Client: My target is a bacterial ATPase AAA-type core domain-containing protein.

Target sequence: MADAVTSPEAMILRRRMGGWRFYDHLRTDADAPARRPRVGTRTPVLASDGSDLAAAVQTIREWGDGDALDALVDRAFPGSTIVVRSQDGVLSLGLRQPGILRVLDAAELSDGTLRMLMLTAALLTTEPPELMVLNEPETSLHQDLLPALGELVAEASRKVQILVVTHAPGLAAAVSGHAEAGELLLEKPHGETVLRGQGLLSAPSWDWGTR

Starting minibinder: GLEDAEYSVEINLDPDDPDYKPVVIITLEADSDEPLDVENRVKDDGVVTRYLMRISKDGLSVTPLN

Backbone model:
């Protein structure tokens, strides 16, 4: 049974991946895990499916930069505040909005609102991963949110290495306006890839460790 | 058919590299469901391990290349 899993390369990679986080499928449909109350514990990094969102938010407020969290939410949704409620260790997420007399439950949030909250929690994590991959994070987001998201990504990149894959040039522009980013534009005329980068990514190949 | 990625990009996320960028943005200009292969490497105690990160509509996977 000591097969492919015993490869030195696979073992190194598996160990390093323990310090990585992939946000490639943050669901926002009615059955999305992030919408449901669940038992919560200290959550230093948001789960890849966003299921522990309430616990991650609570952890940021208790152990991280809760002021940055609240400021980002207010910037994205003016006058709004995330609310985390706890009953018998079961945490639920809500949002208080101006002009609404009650806290909206996570089940009532629009897809774009929920996704922005999950991205905010992921990017303000209290124990940053080594690498964070954001696959099409702009999905379901109104264009007006892309500047805030880009600034958030850029600020988080001071503490974590981030790979963004996006269809939104507006998101790329927003990030690059606040951080020194490696940019790559992939065009697909009949299977051809066209690379456009800032020197680092324009080369045909990269041969690390060779001079 | 081969629905495997027709696109391969080598990037460098190694913080020890002089060309390191804290954020790398790959923008897919065309509407495409094709997988994207991102080739990169990690260095651990002098050992360089090359890997492939495949990003597709079905998820994300990482496999060693050497």
């Amino acid at each position: 049974m000591a097969d492919a899993v015993t490869s030195p390369e696979a073992m190194i990679l598996r160990r390093r991946m323990g310090g990585w986080r992939f946000y490639d499928h943050l669901r926002t449909d009615a059955d999305a895990p992030a919408r449901r109350p669940r038992v919560g514990t200290r959550t230093p990094v948001l789960a890849s499916d966003g299921s522990d969102l309430a616990a991650a938010v609570q952890t940021i407020r208790e152990w991280g930069d809760g002021d940055a969290l609240d400021a980002l939410v207010d910037r994205a949704f003016p006058g709004s505040t995330i609310v985390v409620r706890s009953q018998d260790g079961v945490l639920s997420l809500g949002l208080r909005q101006p002009g609404i007399l009650r806290v909206l439950d996570a089940a009532e949030l629009s897809d774009g609102t929920l996704r922005m909250l999950m991205l905010t929690a992921a990017l303000l994590t209290t124990e940053p991963p080594e690498l964070m991959v954001l696959n099409e994070p702009e999905t379901s987001l109104h264009q007006d949110l892309l500047p805030a998201l880009g600034e958030l990504v850029a600020e988080a990149s001071r503490k974590v290495q981030i790979l963004v894959v996006t269809h939104a040039p507006g998101l790329a522009a927003a990030v690059s306006g606040h951080a020194e980013a490696g940019e790559l534009l992939l065009e697909k005329p009949h299977g051809e890839t066209v690379l456009r980068g800032q020197g680092l990514l324009s080369a045909p190949s990269w041969d690390w460790g060779t001079r | 058919g081969l629905e495997d990625a027709e696109y391969s990009v080598e990037i460098n996320l190694d913080p020890d590299d002089p060309d390191y960028k804290p954020v790398v943005i790959i923008t897919l200009e065309a509407d495409s469901d094709e997988p994207l292969d991102v080739e990169n490497r990690v260095k651990d105690d002098g050992v360089v391990t090359r890997y492939l990160m495949r990003i597709s509509k079905d998820g994300l996977s990482v496999t060693p290349l050497n």

Consultant: All the structures and binding outcomes here are computed predictions, with no assay behind them.

Client: The first round makes E10K and M53E. Binder Glu10 grazes target Leu201, and Met53, in the binder's fourth strand, rests against target Val133. Tell me plainly whether the pair helps or harms binding.

Consultant: It harms predicted binding badly. Lys10 meets target Trp208, but Glu53 leaves Val133 and only skims target Leu163. A charge probably suits that nonpolar surface poorly, though either substitution could contribute.

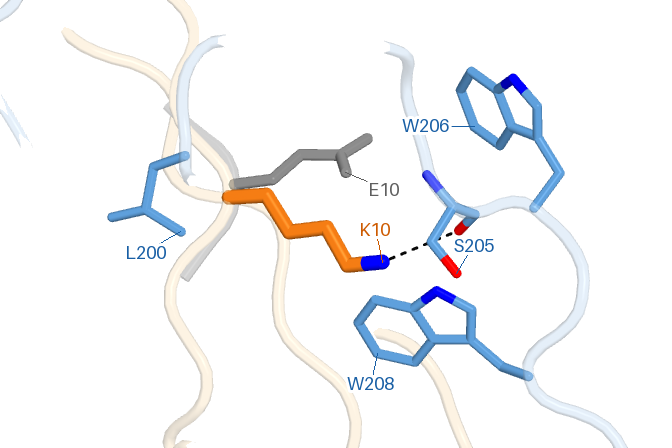
E10K beside target Trp206 and Trp208, with the old side chain gray, the new one orange and target residues blue. Throughout, dashed lines are the polar contacts of just the one model drawn; the text follows the consensus of the predictions, so the two can differ.

Client: Binder Val9 touches target Leu184 and Leu186, while Asp44 touches target Ile12 and forms a salt bridge with Arg15. In the model, do V9S and D44W tighten or loosen the complex?

Consultant: They loosen the modelled complex. Ser9 hardly reaches Leu184, and Trp44 keeps Ile12 but loses the salt bridge. Reduced packing and the missing charge pair may both matter.

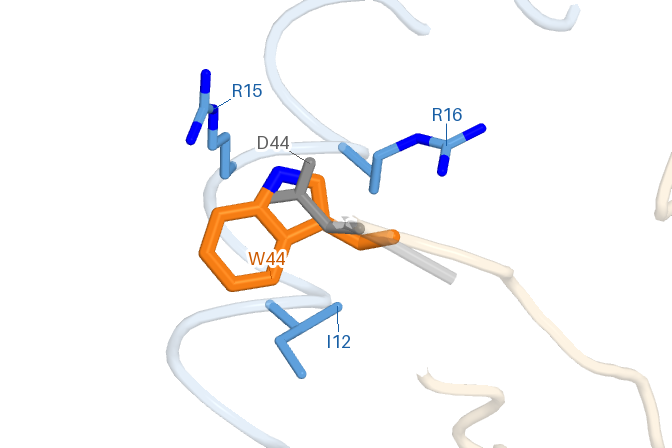
D44W with target Ile12, Arg15 and Arg16.

Client: Should I prioritize E10L with R41D? Binder Glu10 only brushes target Leu201, and Arg41 has no lasting target contact.

Consultant: No, deprioritize them; predicted binding falls. Leu10 lightly touches target Leu201 and Trp208, and Asp41 finds no partner. The contacts don't explain the decline.

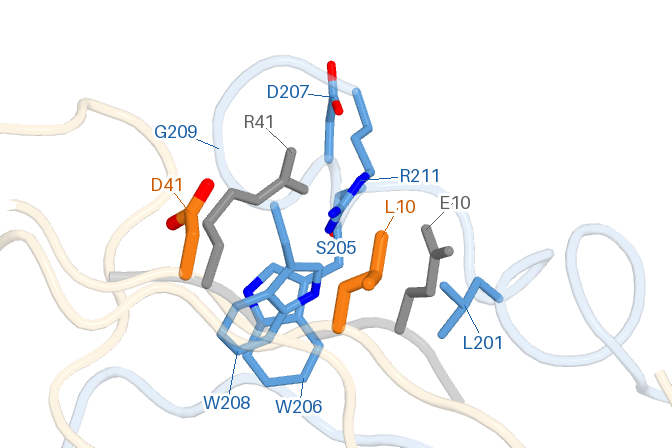
E10L and R41D, with target residues including Leu201, Trp208 and Arg211.

Client: Binder Leu28, in the second strand, lies against target Val165, His167 and Leu186, and Met53 against target Val133. Any binding benefit from L28I with M53Y?

Consultant: None; the pair is a predicted liability. The binder shifts, and Ile28 keeps its backbone hydrogen bonds but loses Leu186. Tyr53 trades Val133 for target Trp20 and Phe22, so its bulkier ring may be forcing a different fit.

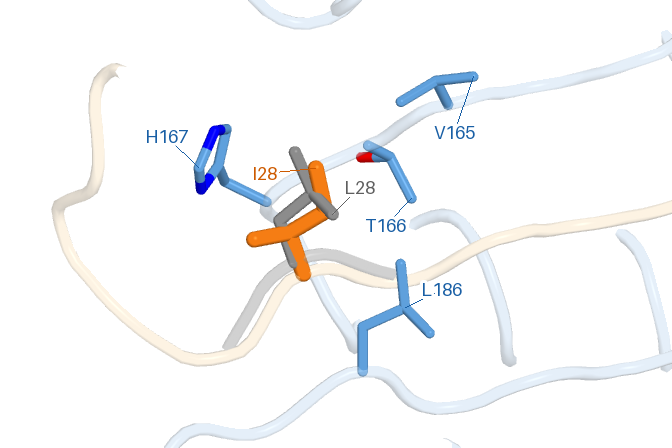
L28I among target Val165, Thr166, His167 and Leu186.

Client: I'm tempted to drop D19F with V48A. Binder Asp19 sits in a loop against target Trp206, and Val48 has no regular target partner. Would I miss a better binder?

Consultant: No, drop them; computed binding declines. Neither new residue holds on to the target. Exposing a phenylalanine or putting alanine in a strand could be costly, but that is conjecture.

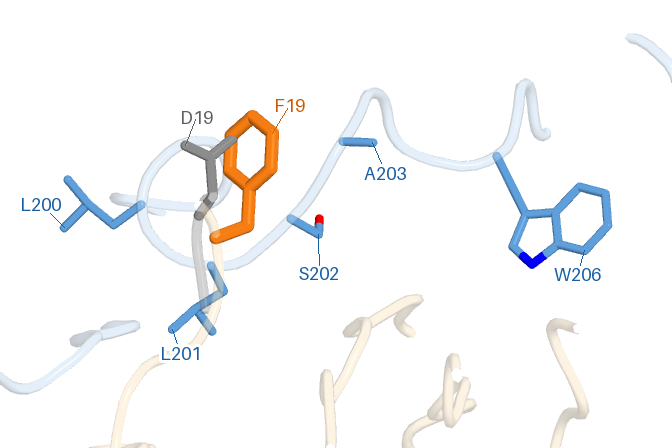
D19F with target Leu200, Leu201 and Trp206.

Client: In the binder's third strand, Arg41 makes no consistent contact and Val42 touches target Arg16. State whether R41Y with V42I is favourable or unfavourable.

Consultant: Neither; the prediction looks neutral. Ile42 adds target Ile12 and Leu13, while Tyr41 stays unengaged. Losses elsewhere may offset the extra packing. The starting sequence remains the working design.

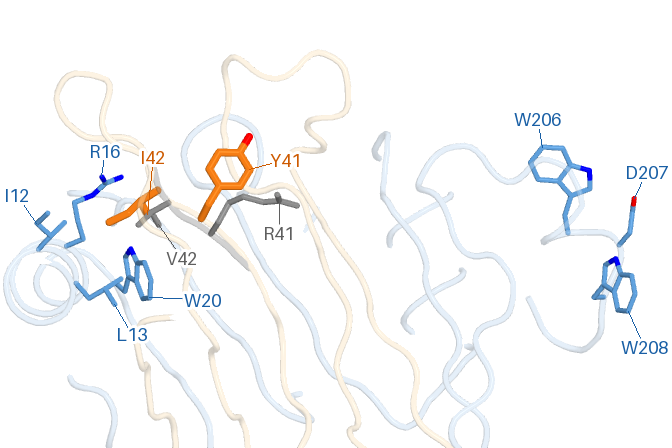
V42I and R41Y, with target residues including Ile12, Leu13 and Arg16.

Client: Binder Ile25 nestles among target Val164, Ala172, Val175 and Ala181. Binder Glu29 bonds to target Leu186 through the backbone and sits near the like-charged Glu187. Do I25Q and E29G help or harm?

Consultant: They harm predicted binding severely. Gln25 hydrogen-bonds to target Ser176 and the Ala172 backbone but loses Val164; those bonds probably cannot repay burying a polar group. Gly29 keeps the backbone bond and removes the repulsion, but gives up contact with Glu187 and may make the loop too flexible.

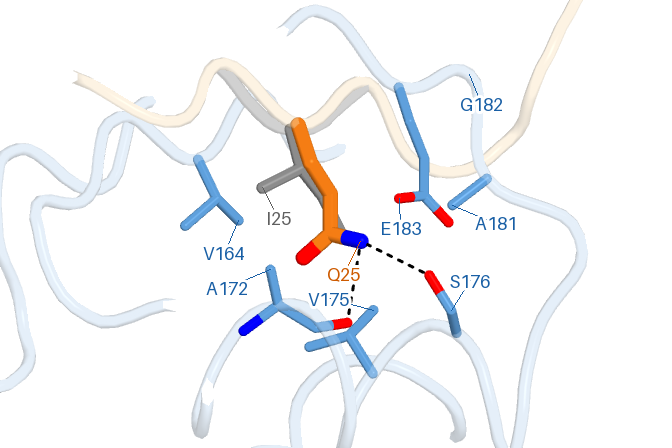
I25Q amid target Val164, Ala172, Val175, Ser176 and Ala181.

Client: Binder Val9 contacts target Leu184 and Leu186. Binder Val24 touches target Leu163 and pairs its backbone with Ile162 and Val164. Do V9I and V24P tighten or loosen the complex?

Consultant: They loosen it in the model. The binder moves, Ile9 retains only Leu184, and Pro24 loses the bond to Ile162. Proline has no backbone amide hydrogen to donate, which likely weakens the strand pairing.

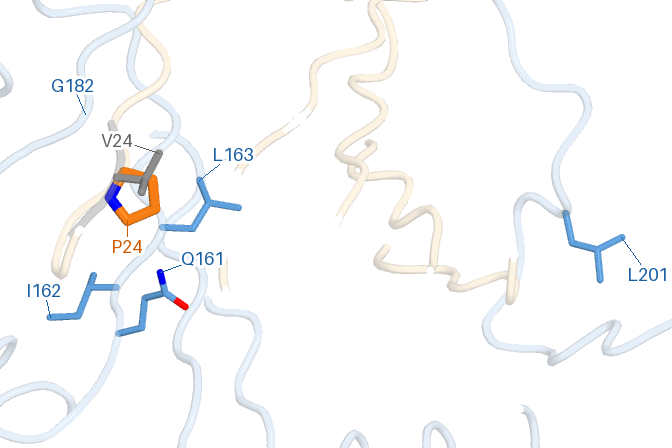
V24P alongside target Gln161, Ile162 and Leu163.

Client: Should V47K with G59D be a priority? Binder Val47 leans on target Ile12, and Gly59, in a loop, just reaches target Asp24.

Consultant: No; expected binding falls sharply. The binder repositions, and neither new residue keeps a target contact. Lysine may be a poor match for Ile12, and Asp59 could repel Asp24 or strain a turn that needs glycine.

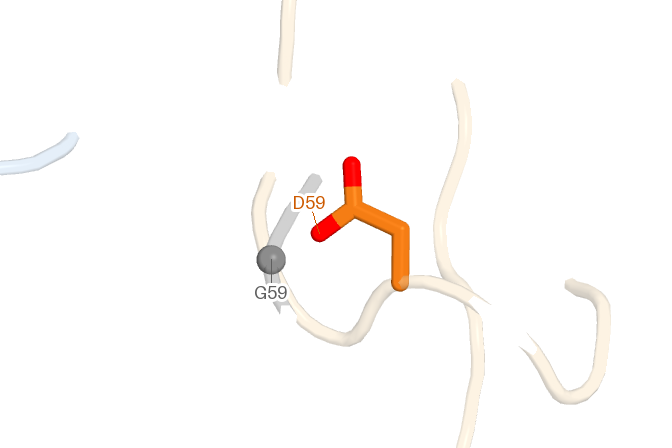
G59D, with the old binder laid onto the new pose and no target residue near enough to draw.

Client: Any benefit from D14R with V24Q? Binder Asp14 grazes target Gln161 from a loop, and Val24 has its Leu163 contact and backbone bonds to the target.

Consultant: Yes, a predicted benefit, and both enter the working design. Gln24 keeps the backbone bonds but lets go of Leu163, and Arg14 has no stable partner. The binder settles differently, with its Ile11 meeting target Leu131 and its Val9 losing both leucines. These contacts offer no clear explanation for the gain.

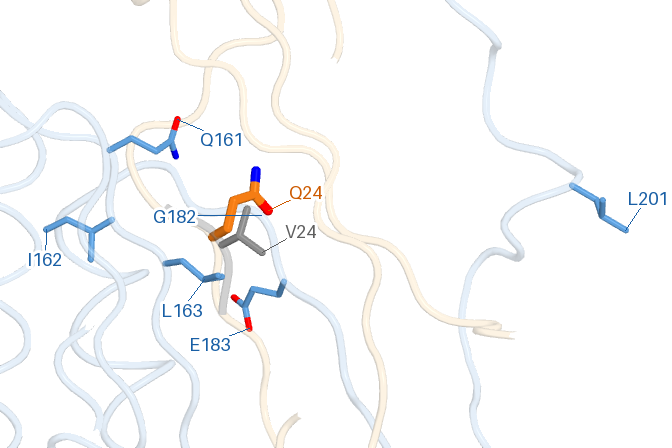
V24Q near target Gln161, Ile162, Leu163 and Glu183.

Client: I'm inclined to leave out E39K with N66M. Neither binder Glu39, in the third strand, nor the terminal Asn66 steadily touches the target. Would that mean missing a better binder?

Consultant: No, leave them out; predicted binding drops far below the working design's. The new residues also lack partners, yet the pose changes and binder Tyr51 loses target Trp20. So large a fall isn't evident from the contacts.

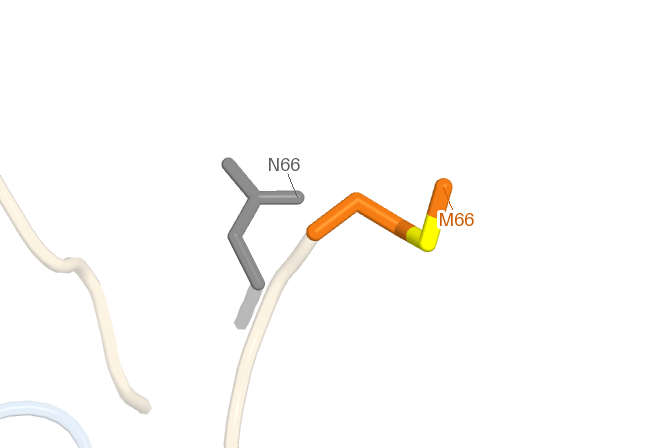
N66M, with the old binder overlaid on the new pose and no target residue within drawing range.

Client: In the working design, Leu36 touches target Leu186, and Asp44 now forms a salt bridge with target Arg16. Are L36Y and D44K favourable or unfavourable?

Consultant: Favourable in the prediction, so both are carried forward. Tyr36 keeps Leu186 and adds target Lys188, while Lys44 forms a salt bridge with target Glu130. The broader ring and the new charge pair could each help; their shares can't be separated.

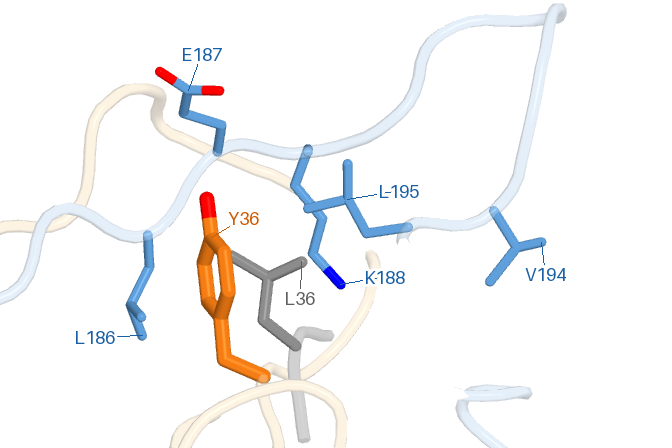
L36Y beside target Leu186, Glu187 and Lys188.

Client: Binder Glu6 skims target Gly197, and Gln24 bonds through its backbone to target Ile162 and Val164. Plainly, do E6D and Q24A help or harm?

Consultant: They harm modelled binding. The binder shifts, Asp6 brushes target Lys188, and Ala24 keeps the backbone bonds while regaining target Leu163. Valine and proline touch Leu163 too, so that contact seems a poor guide to what position 24 needs.

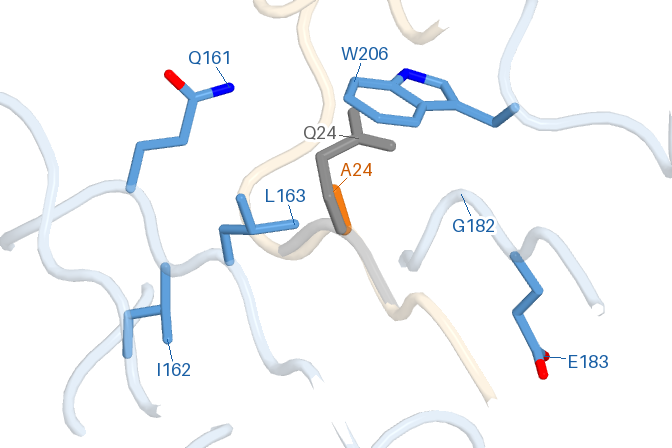
Q24A with target Gln161, Ile162 and Leu163.

Client: Does E6D with T27P tighten or loosen the complex? Binder Glu6 has that faint contact with target Gly197, while Thr27 touches target Leu185 and pairs its backbone with Leu184 and Leu186.

Consultant: The predicted complex loosens greatly. Asp6 has no partner, and Pro27 loses all three leucines, merely grazing target Thr166 as the binder moves. As at position 24, proline probably interrupts the strand pairing.

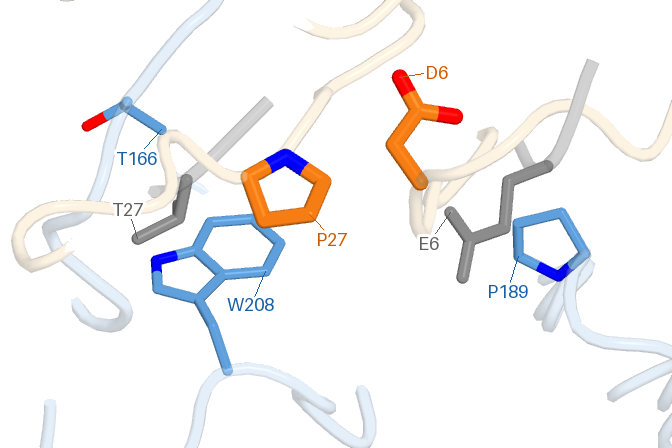
T27P and E6D with target Thr166, Pro189 and Trp208, the old binder laid onto the new pose.

Client: Binder Val23 sits against target Val175 and Ala181. Binder Leu60 touches target Asn135 and Asp24, bonding to the latter through its backbone. Should I prioritize V23W with L60H?

Consultant: No; computed binding falls steeply. Trp23 adds target Ser157 and Ile162, and His60 hydrogen-bonds to Asp24, but the pose changes and binder Ile25 loses target Ala181. Tryptophan may crowd this site, though histidine could share the blame.

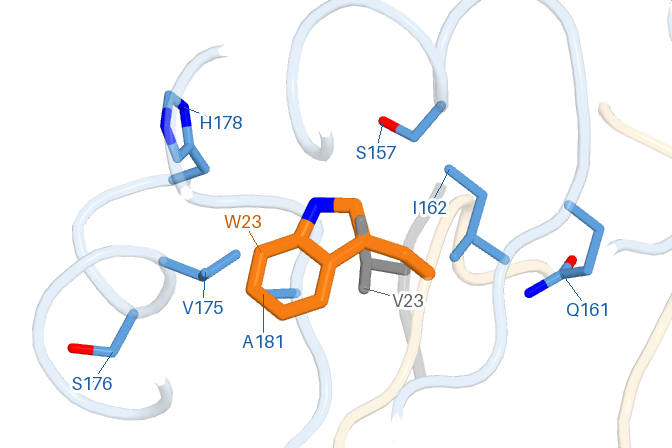
V23W among target Ser157, Ile162, Val175 and Ala181.

Client: Any benefit from V23I with I25R? Both original binder residues touch target Val175 and Ala181, and Ile25 also meets target Ala172.

Consultant: None; they are a large predicted liability. Ile23 adds target Val153 and Ser157. Arg25 hydrogen-bonds to target Ala172 and Ser176 and forms a salt bridge with Glu183, but loses Val175. Together with the glutamine round, this suggests that polar bonds cannot replace a nonpolar fit at 25, although neither round isolates that position.

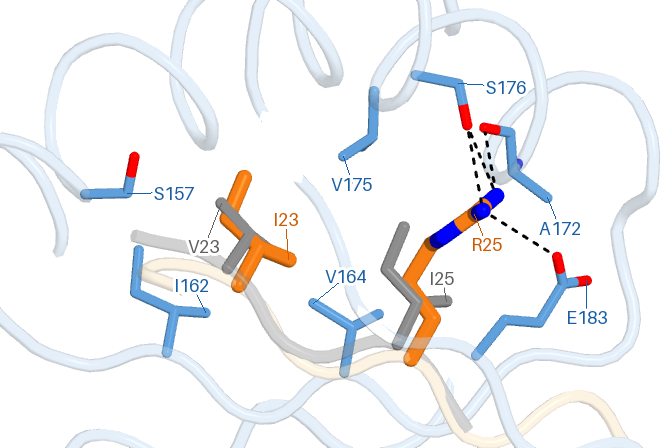
I25R and V23I with target Ser157, Ala172, Val175, Ser176 and Glu183.

Client: Binder Ala30 only just reaches target His167, as Asn40 does target Leu163. If I drop A30S with N40M, do I miss a better binder?

Consultant: No, it is predicted to bind about the same, so the working design stands. Ser30 makes only glancing contacts, and Met40 meets target Trp20. The binder shifts and its Pro64 leaves target Glu9 and Ala10, perhaps cancelling any gain.

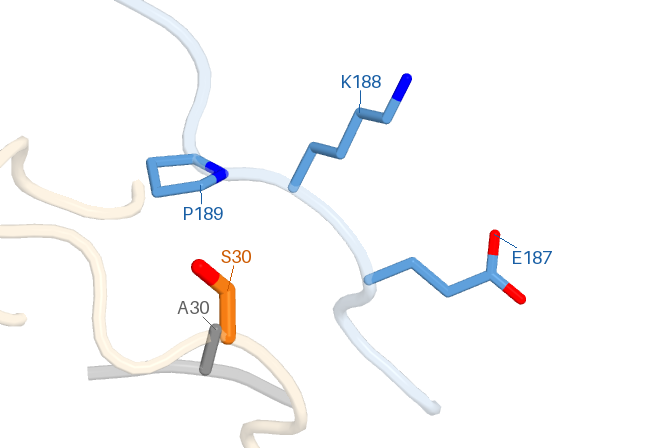
A30S near target Glu187, Lys188 and Pro189.

Client: Binder Asp4 has no settled contact, and Leu28 lies against target Val165, His167 and Leu186. State whether D4T with L28K is favourable or unfavourable.

Consultant: Neither; it looks neutral in the model and isn't kept. Thr4 remains unengaged. Lys28 retains His167 and the backbone bond to target Thr166, and a new salt bridge with target Glu136 may compensate for losing Val165 and Leu186.

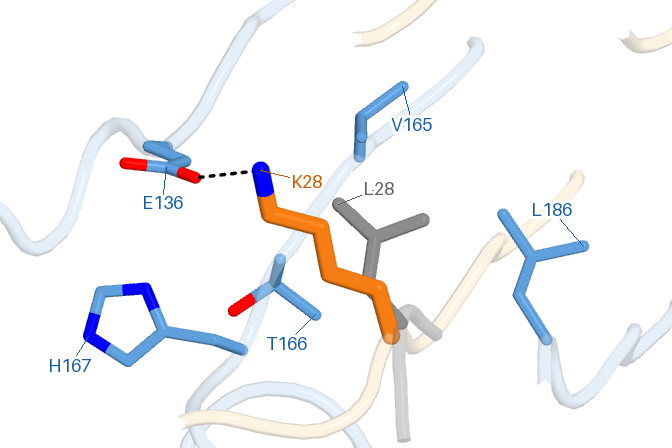
L28K with target Glu136, Val165, Thr166, His167 and Leu186.

Client: Which design comes out best overall?

Consultant: The one carrying D14R, V24Q, L36Y and D44K, predicted to bind far better than the start, with a confidently modelled interface.

Its sequence: GLEDAEYSVEINLRPDDPDYKPVQIITLEADSDEPYDVENRVKKDGVVTRYLMRISKDGLSVTPLN

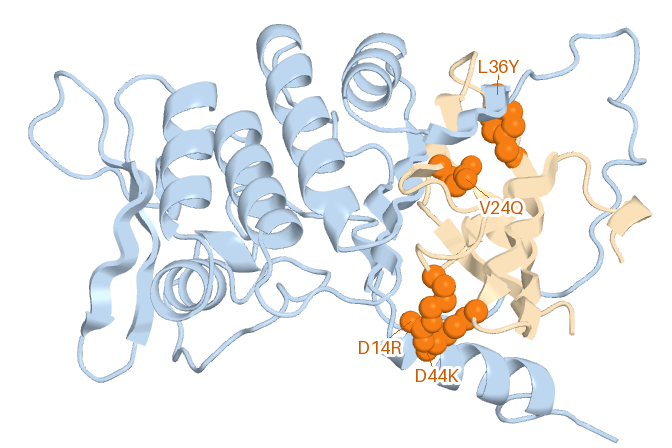
The whole final complex, with the target pale blue, the binder pale orange and side chains that differ from the start as orange spheres.

Client: What does this target want from a binder?

Consultant: The predictions favor a binder strand, spanning roughly residues 22 to 29, whose backbone pairs with target Ile162 to Thr166 on one side and Gly182 to Leu186 on the other. Along it they favor modest nonpolar side chains at Val23, Ile25 and Ile26, with glutamine at 24 and threonine at 27. Position 28 appears to accept leucine or a lysine with an acidic partner.

Around that strand, the best model places Tyr36 against target Leu186 and Lys188, Lys44 opposite target Glu130, and binder Tyr51, Met53, Ile55 and Val62 on nonpolar target side chains.

Because the substitutions come in pairs, individual preferences are inferences. Still, the predictions argue against proline in the paired strand, polar or charged residues at 25, great bulk at 23, and glutamate or tyrosine at 53.